Engineer: A tryptophan in a surface loop stands out at this site on thioredoxin, the small redox protein. The target sequence is: MSEQIKHISDASFEQDVVKSDKPVLLDFWAEWCGPCKMIAPILDEVAKDYGDKLQIAKINVDENQATPAKFGVRGIPTLILFKNGAVAAQKVGALSKSQLTAFLDSHL

The starting antibody Fv is: VH: EVQLQQSGAELVRPGASVKLSCTASGFTITDYSMHWVKQRPEQGLEWIGRIFAKSGATEYDPSFQGKATITADTSSNTAYLELSSLTSEDTAVYYCTRYDASELRALDYWGQGTSVTVSS VL: DIQMTQSPASLSASVGETVTITCRASGNIHNRLAWYQQKQGKSPQLLVYNANNLADGVPSRFSGSGSGTQYSLKINSLQPEDFGSYYCQHNLFFVPWTFGGGTKLEVK

This is the structural model for those sequences.
Amino acid sequence: MSEQIKHISDASFEQDVVKSDKPVLLDFWAEWCGPCKMIAPILDEVAKDYGDKLQIAKINVDENQATPAKFGVRGIPTLILFKNGAVAAQKVGALSKSQLTAFLDSHL
Amino acid sequence: EVQLQQSGAELVRPGASVKLSCTASGFTITDYSMHWVKQRPEQGLEWIGRIFAKSGATEYDPSFQGKATITADTSSNTAYLELSSLTSEDTAVYYCTRYDASELRALDYWGQGTSVTVSS
Amino acid sequence: DIQMTQSPASLSASVGETVTITCRASGNIHNRLAWYQQKQGKSPQLLVYNANNLADGVPSRFSGSGSGTQYSLKINSLQPEDFGSYYCQHNLFFVPWTFGGGTKLEVK
Repeated sequence: MSEQIKHISDASFEQDVVKSDKPVLLDFWAEWCGPCKMIAPILDEVAKDYGDKLQIAKINVDENQATPAKFGVRGIPTLILFKNGAVAAQKVGALSKSQLTAFLDSHL
Repeated sequence: EVQLQQSGAELVRPGASVKLSCTASGFTITDYSMHWVKQRPEQGLEWIGRIFAKSGATEYDPSFQGKATITADTSSNTAYLELSSLTSEDTAVYYCTRYDASELRALDYWGQGTSVTVSS
Repeated sequence: DIQMTQSPASLSASVGETVTITCRASGNIHNRLAWYQQKQGKSPQLLVYNANNLADGVPSRFSGSGSGTQYSLKINSLQPEDFGSYYCQHNLFFVPWTFGGGTKLEVK
């Protein structure tokens, strides 16, 4: 369960992210985004590594435009870490696994 | 059954402000983004910006920053466009329209347009 | 920002002819393109979305095509009701949306 990446929508954002009982790392992505595809396997690895400490979620920005607009997302990939329903940290652009791990460890 | 009813024509003086309204029926504006488009006489269409009425988030074309303000009132199902410091360049028809990102990914219904004439 | 260059700016044609209007984007818009028709004195109406999908109620004599930066609207066997103005528009997330300059289609 915690190892699985959750695909969310504008409609499910409140329940899946804001009301989550654990931190959520939300990946903003699109099918045409090459760098988004580069970090996808890294997100899979991190989901396994962090287990129950973190939920990783994805939102497709072509299909869901309200959430990206709300958080001022102007490029993809963008990763936003939510803790207790609030933005804790954010990173724009593709990351290596070690960069992502350092980012998460700094803010979890 | 979807309709966007816009407020009536405006004749205003330079330097004034005007606030246009667009009331939706047949859908709830919180389920869409609401957009405004300008068309000067015998000219093409210019995208002004949009609002996501649920969150209040807005986005504008850079040429309309400081000129246009888009707001919404979810209780009246109405979007608004305010234009400030009017000049003759603001003389145009202003359309409101909606966008559904989930299916069509296009501006599928348009209001009838509101004519704004700025004259001294 | 992405500019849309639409051509031709005007076109004269007879009922029954086939015409093609083109639209070039200054950067890849990943098929995030729509076509609109505006008849004299009326509001614009959606014709095509996602580059090649016809909106409900649009006659099959209209077709959209293209990818990347190059897109076209084709109207087979023009009918009297097809005369008016045509606009392309990109709706790519992250950048301001822009319309092409328009094509005025007039009866010869």

How do they meet?

Analyst: The light chain faces that tryptophan, W32, along with V61, D62 and the loop from V73 to I76, while the heavy chain covers E63 and the helix around Q65. Antibody residues carry H: or L: and are numbered sequentially along each chain; target residues have no prefix. All structures and outcomes here are model predictions, untested by experiment.

Engineer: L:R32 in CDR-L1 lies against D62 and forms a salt bridge with it. What does L:R32T do?

Analyst: It is strongly disfavored by the calculation, and no reliable pose emerges. Threonine is short and neutral, so it presumably cannot replace the ion pair.

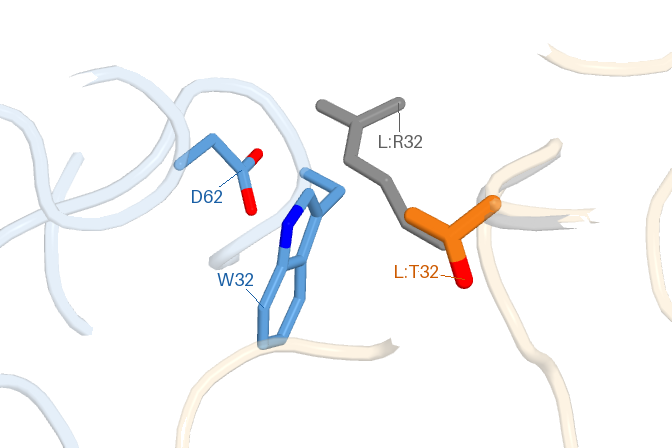
L:R32T is overlaid on the earlier pose near W32 and D62, with the old side chain gray, the new one orange and the target blue. In every panel, a dashed line is a polar contact in that particular model; some don't hold up in repeat predictions, and the text doesn't count them.

Engineer: And L:R32K, facing the same aspartate?

Analyst: Lysine is predicted to strengthen binding, so this variant becomes the parent sequence. It keeps the packing and salt bridge with D62, although H:R105 loses its contact there. Positive charge seems to matter, but the contacts don't explain lysine's edge over arginine.

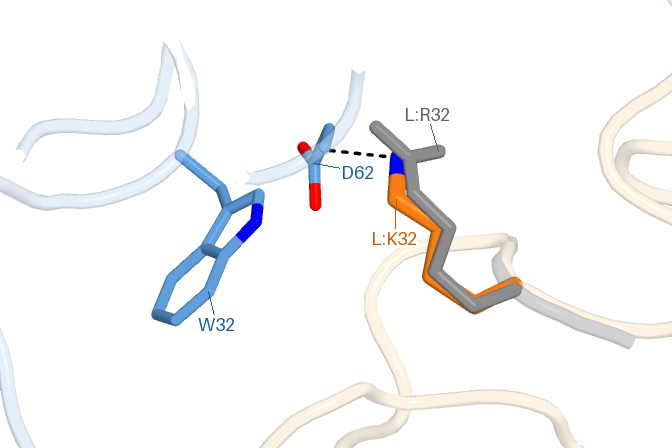
L:R32K is shown with W32 and D62.

Engineer: In the same loop, L:H30 rests on W32. How does L:H30Y fare?

Analyst: It underperforms badly in silico, leaving the placement of the antibody uncertain. The larger ring may not fit beside the tryptophan.

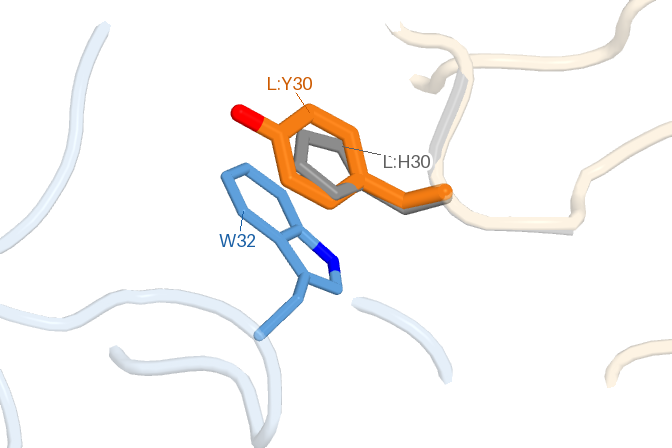
L:H30Y is superimposed on the earlier pose beside W32.

Engineer: H:Y99 in CDR-H3 only grazes Q65. What happens with H:Y99S?

Analyst: The substitution is predicted to diminish binding sharply, and the model finds no convincing complex. So faint a contact hardly accounts for that; the tyrosine's bulk may support the loop's shape.

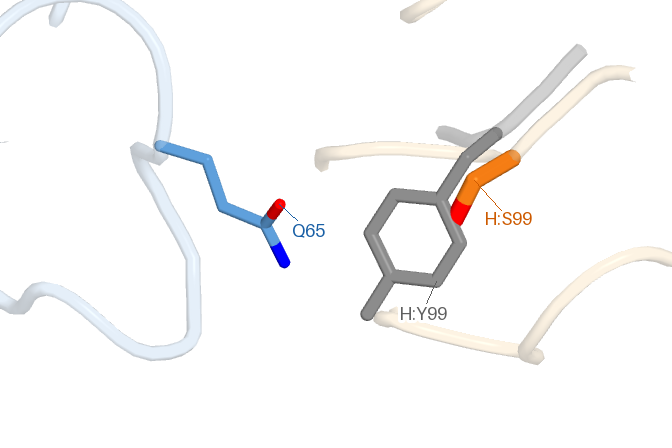
H:Y99S appears next to Q65.

Engineer: H:R50 in CDR-H2 hydrogen-bonds to Q65. What about H:R50K?

Analyst: The calculation disfavors it heavily and yields no dependable pose. Lysine keeps the charge, but Q65 is neutral and probably needs the reach and hydrogen-bonding geometry of arginine's guanidinium group.

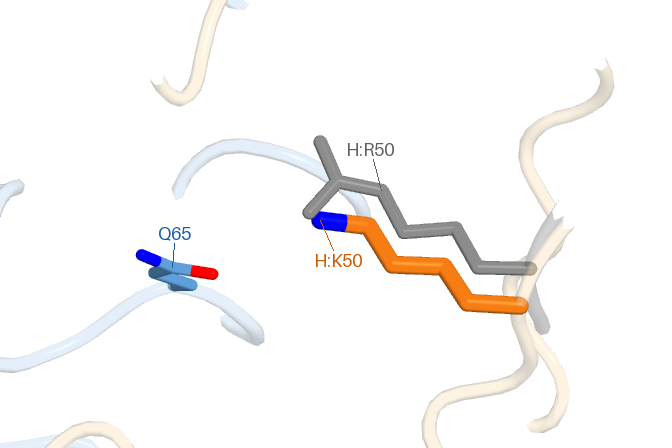
H:R50K is pictured with Q65.

Engineer: Back at H:Y99, with its faint touch on Q65, what comes of H:Y99R?

Analyst: It underperforms in silico, so tyrosine stays. Arginine just brushes D62 and Q65, and L:F94 loses contact with G75. A long side chain may provide some of the support that serine cannot, though less than the ring does.

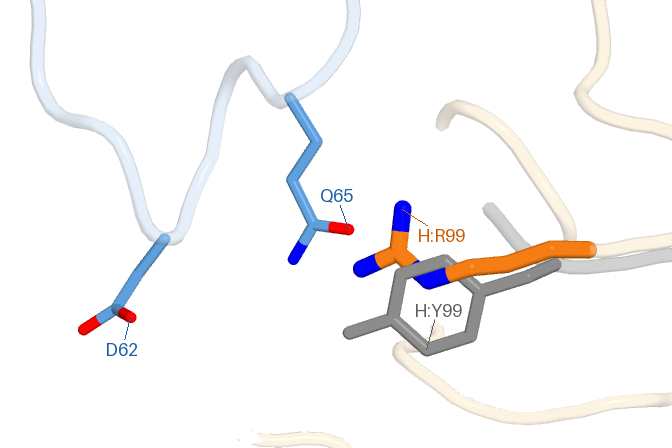
H:Y99R is drawn with D62 and Q65.

Engineer: L:F94 in CDR-L3 spreads over W32, V61, V73, R74, G75 and I76. What is the effect of L:F94Y?

Analyst: Tyrosine is predicted to boost binding and joins the parent sequence. It packs only on R74, while neighboring L:F93 gains contacts with W32 and V61, and framework residue L:D1 forms a salt bridge with R74. On the other side, H:S55 leaves K70, and H:A57 and L:F93 leave A69. The hydroxyl may favor a more exposed position, letting L:F93 settle onto the hydrophobic patch.

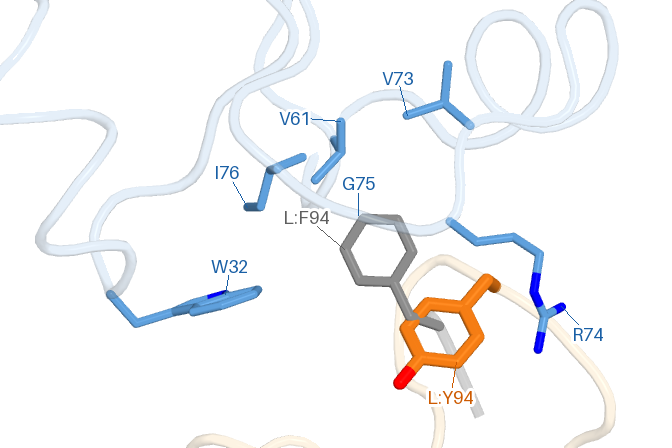
L:F94Y is shown among W32, V61, V73, R74, G75 and I76.

Engineer: H:E59 in CDR-H2 now sits against A69. How does H:E59W compare?

Analyst: Predicted binding weakens greatly, and no pose can be trusted. There may be too little room against the helix for an indole ring.

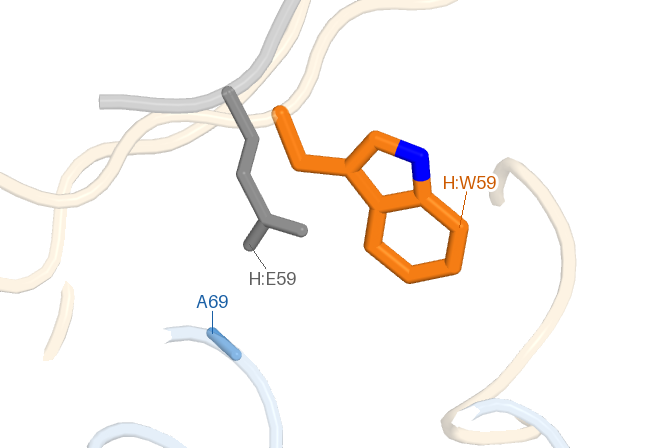
H:E59W is displayed beside A69.

Engineer: In CDR-L3, L:L92 now skims Q65, and the backbone of L:V95 hydrogen-bonds to R74. What do L:L92M and L:V95G do together?

Analyst: The pair outperforms the parent sequence in silico, and both are carried forward. Methionine packs on W32, glycine keeps the backbone bond to R74, and H:L104 gains contact with E63. A flexible methionine may mold to the indole, and glycine may relax the loop, but their contributions cannot be separated.

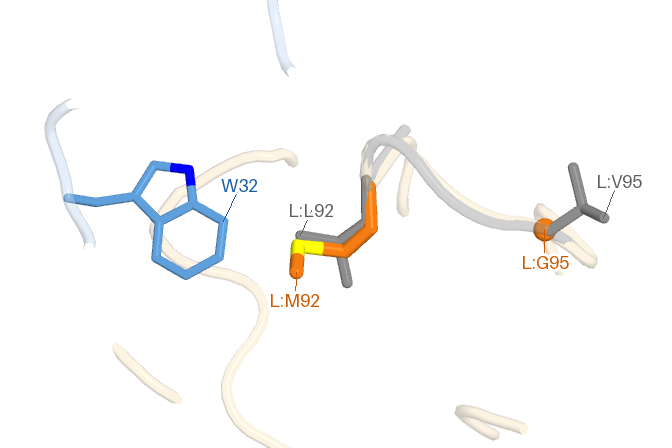
L:L92M and L:V95G are shown with W32.

Engineer: L:F93 now contacts W32, V61, Q65, P68, V73, R74 and I76. What follows from L:F93V?

Analyst: It is predicted to weaken binding markedly. Valine reaches only V61 and Q65. L:K32 picks up W32 and L:Y94 picks up G75, but H:A101 and H:L104 lose E63. Valine is probably too small to span the patch.

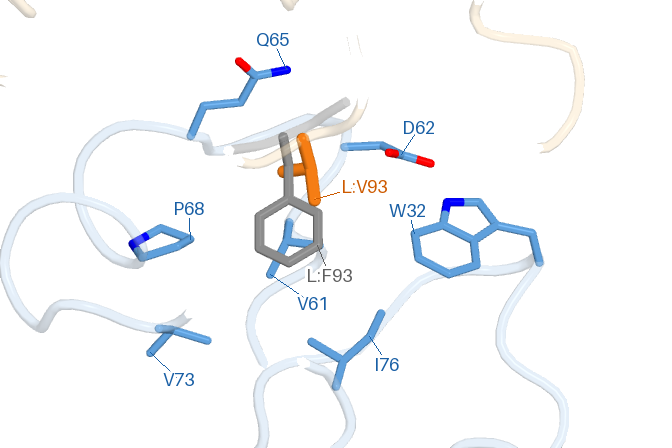
L:F93V is seen with W32, V61, D62, Q65, P68, V73 and I76.

Engineer: H:F52 in CDR-H2 covers Q65, A66 and A69, and L:M92 lies on W32. What about H:F52M with L:M92F?

Analyst: The combination is disfavored by the calculation, and neither is kept. L:F92 still meets W32, but H:M52 touches only A66. H:A101 also loses Q65, and L:F93 loses Q65 and P68. Reduced coverage of the helix is a plausible cause, though either substitution could be responsible.

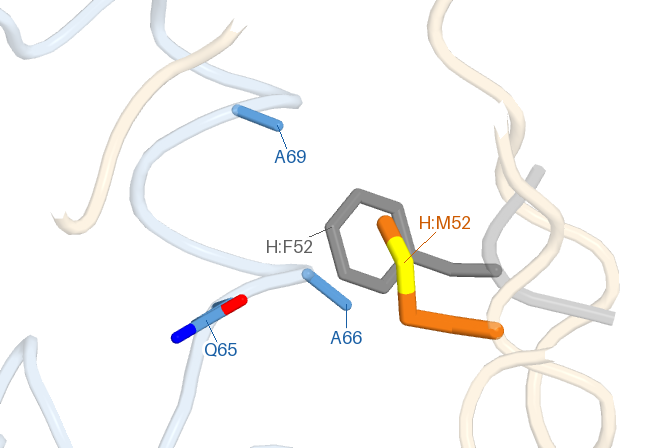
H:F52M is drawn against Q65, A66 and A69.

Engineer: Returning to L:F93 and its spread from W32 to I76, how does L:F93L do?

Analyst: This variant underperforms by a wide margin in silico. Leucine retains only V61 and P68. H:Y99 gains packing and a hydrogen bond with Q65, and L:W97 also meets Q65, while H:L104 loses E63. Together with valine, this suggests that the patch needs a broad, flat ring as well as hydrophobicity.

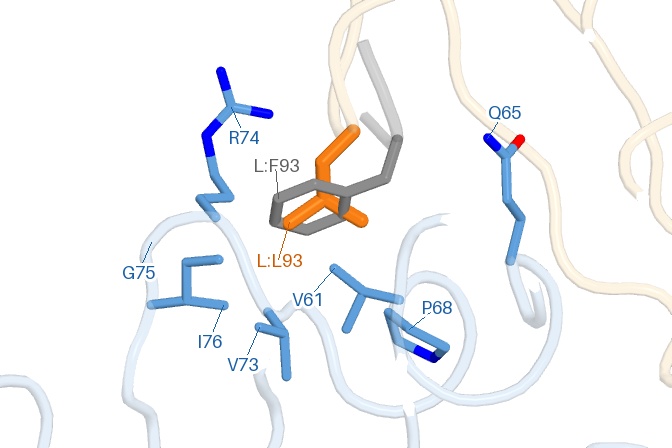
L:F93L is pictured with V61, Q65, P68, V73, R74, G75 and I76.

Engineer: What if H:F52, on Q65, A66 and A69, changes by itself, as H:F52N?

Analyst: That is predicted to diminish binding. Like methionine, asparagine contacts only A66, which suggests that the aromatic ring is what covers this helix face.

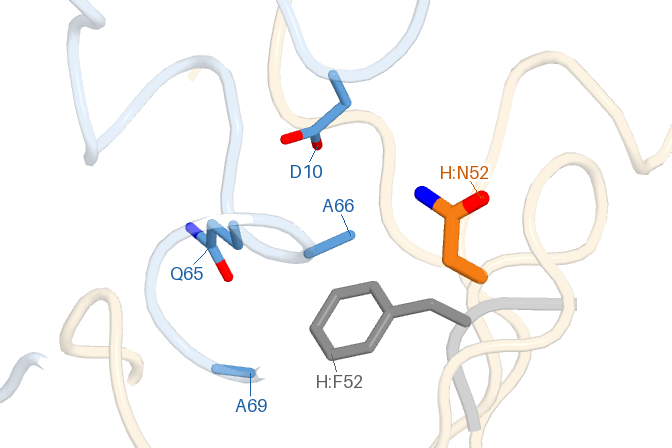
H:F52N appears with D10, Q65, A66 and A69.

Engineer: And H:R50T, at the arginine that hydrogen-bonds to Q65?

Analyst: Threonine is strongly disfavored by the calculation, with no well-defined complex. It is likely too short to reach Q65, consistent with a need for arginine's length and geometry.

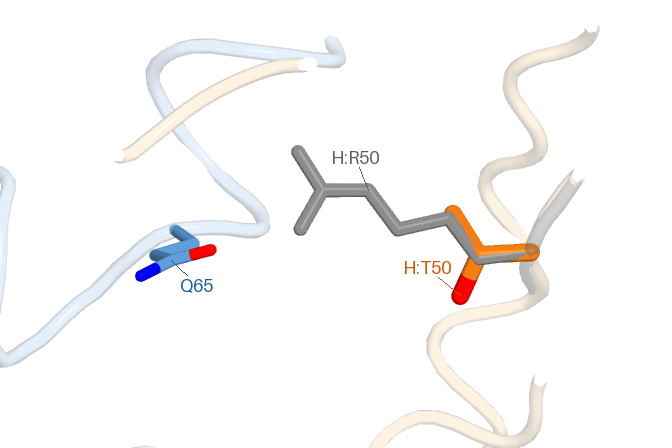
H:R50T is laid onto the earlier pose near Q65.

Engineer: What about H:R50K with L:F93I, changing both the Q65 hydrogen-bond partner and the ring on the hydrophobic patch?

Analyst: Together they are predicted to weaken binding severely, and the pose is unresolved. H:R50K already had that effect alone, so this says little about isoleucine.

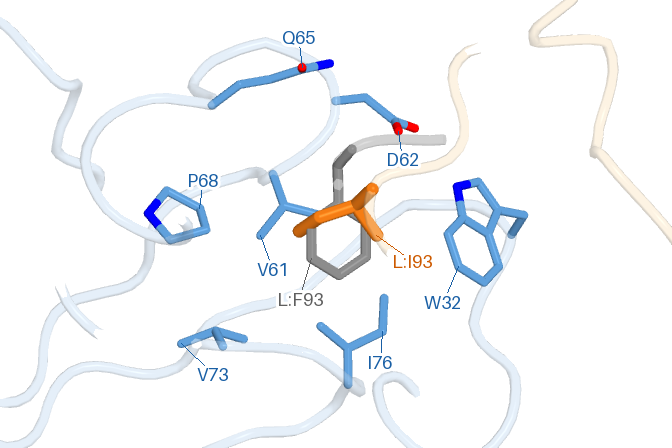
L:F93I is shown with W32, V61, D62, Q65, P68, V73 and I76.

Engineer: Which design comes out best overall?

Analyst: The one carrying L:R32K, L:L92M, L:F94Y and L:V95G. It far outperforms the start in silico, and its predicted interface is confident. Its sequence is: VH: EVQLQQSGAELVRPGASVKLSCTASGFTITDYSMHWVKQRPEQGLEWIGRIFAKSGATEYDPSFQGKATITADTSSNTAYLELSSLTSEDTAVYYCTRYDASELRALDYWGQGTSVTVSS VL: DIQMTQSPASLSASVGETVTITCRASGNIHNKLAWYQQKQGKSPQLLVYNANNLADGVPSRFSGSGSGTQYSLKINSLQPEDFGSYYCQHNMFYGPWTFGGGTKLEVK

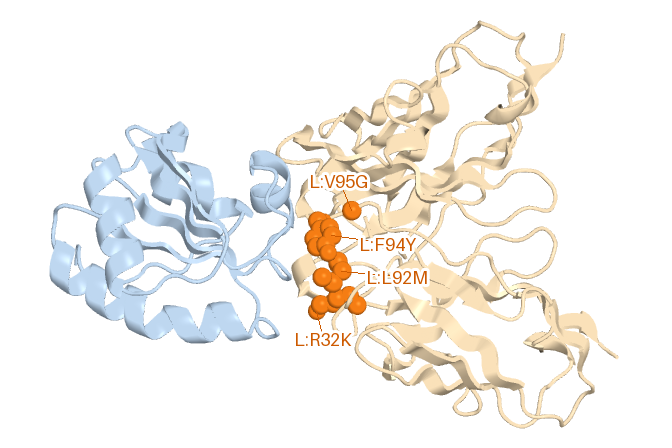
The final complex shows the target in pale blue, the antibody in pale orange and the substituted side chains as orange spheres.

Engineer: So what does this target want from a binder?

Analyst: The predictions favor an aromatic ring at L:F93 across the patch around W32, V61, P68, V73 and I76, and another at H:F52 on the helix. Q65 prefers arginine at H:R50, and D62 a positive partner at L:K32, with lysine ahead of arginine. W32 is flanked by L:H30 and L:M92, while R74 is held by L:Y94, the L:G95 backbone and the charge of L:D1. H:A101 and H:L104 add packing around E63.

The calculations argue against replacing the rings at L:F93 and H:F52 with smaller side chains, removing the charge facing D62, or treating lysine as equivalent to H:R50. They also disfavor bulkier rings at L:H30 and H:E59, and replacing H:Y99, however little it touches the target.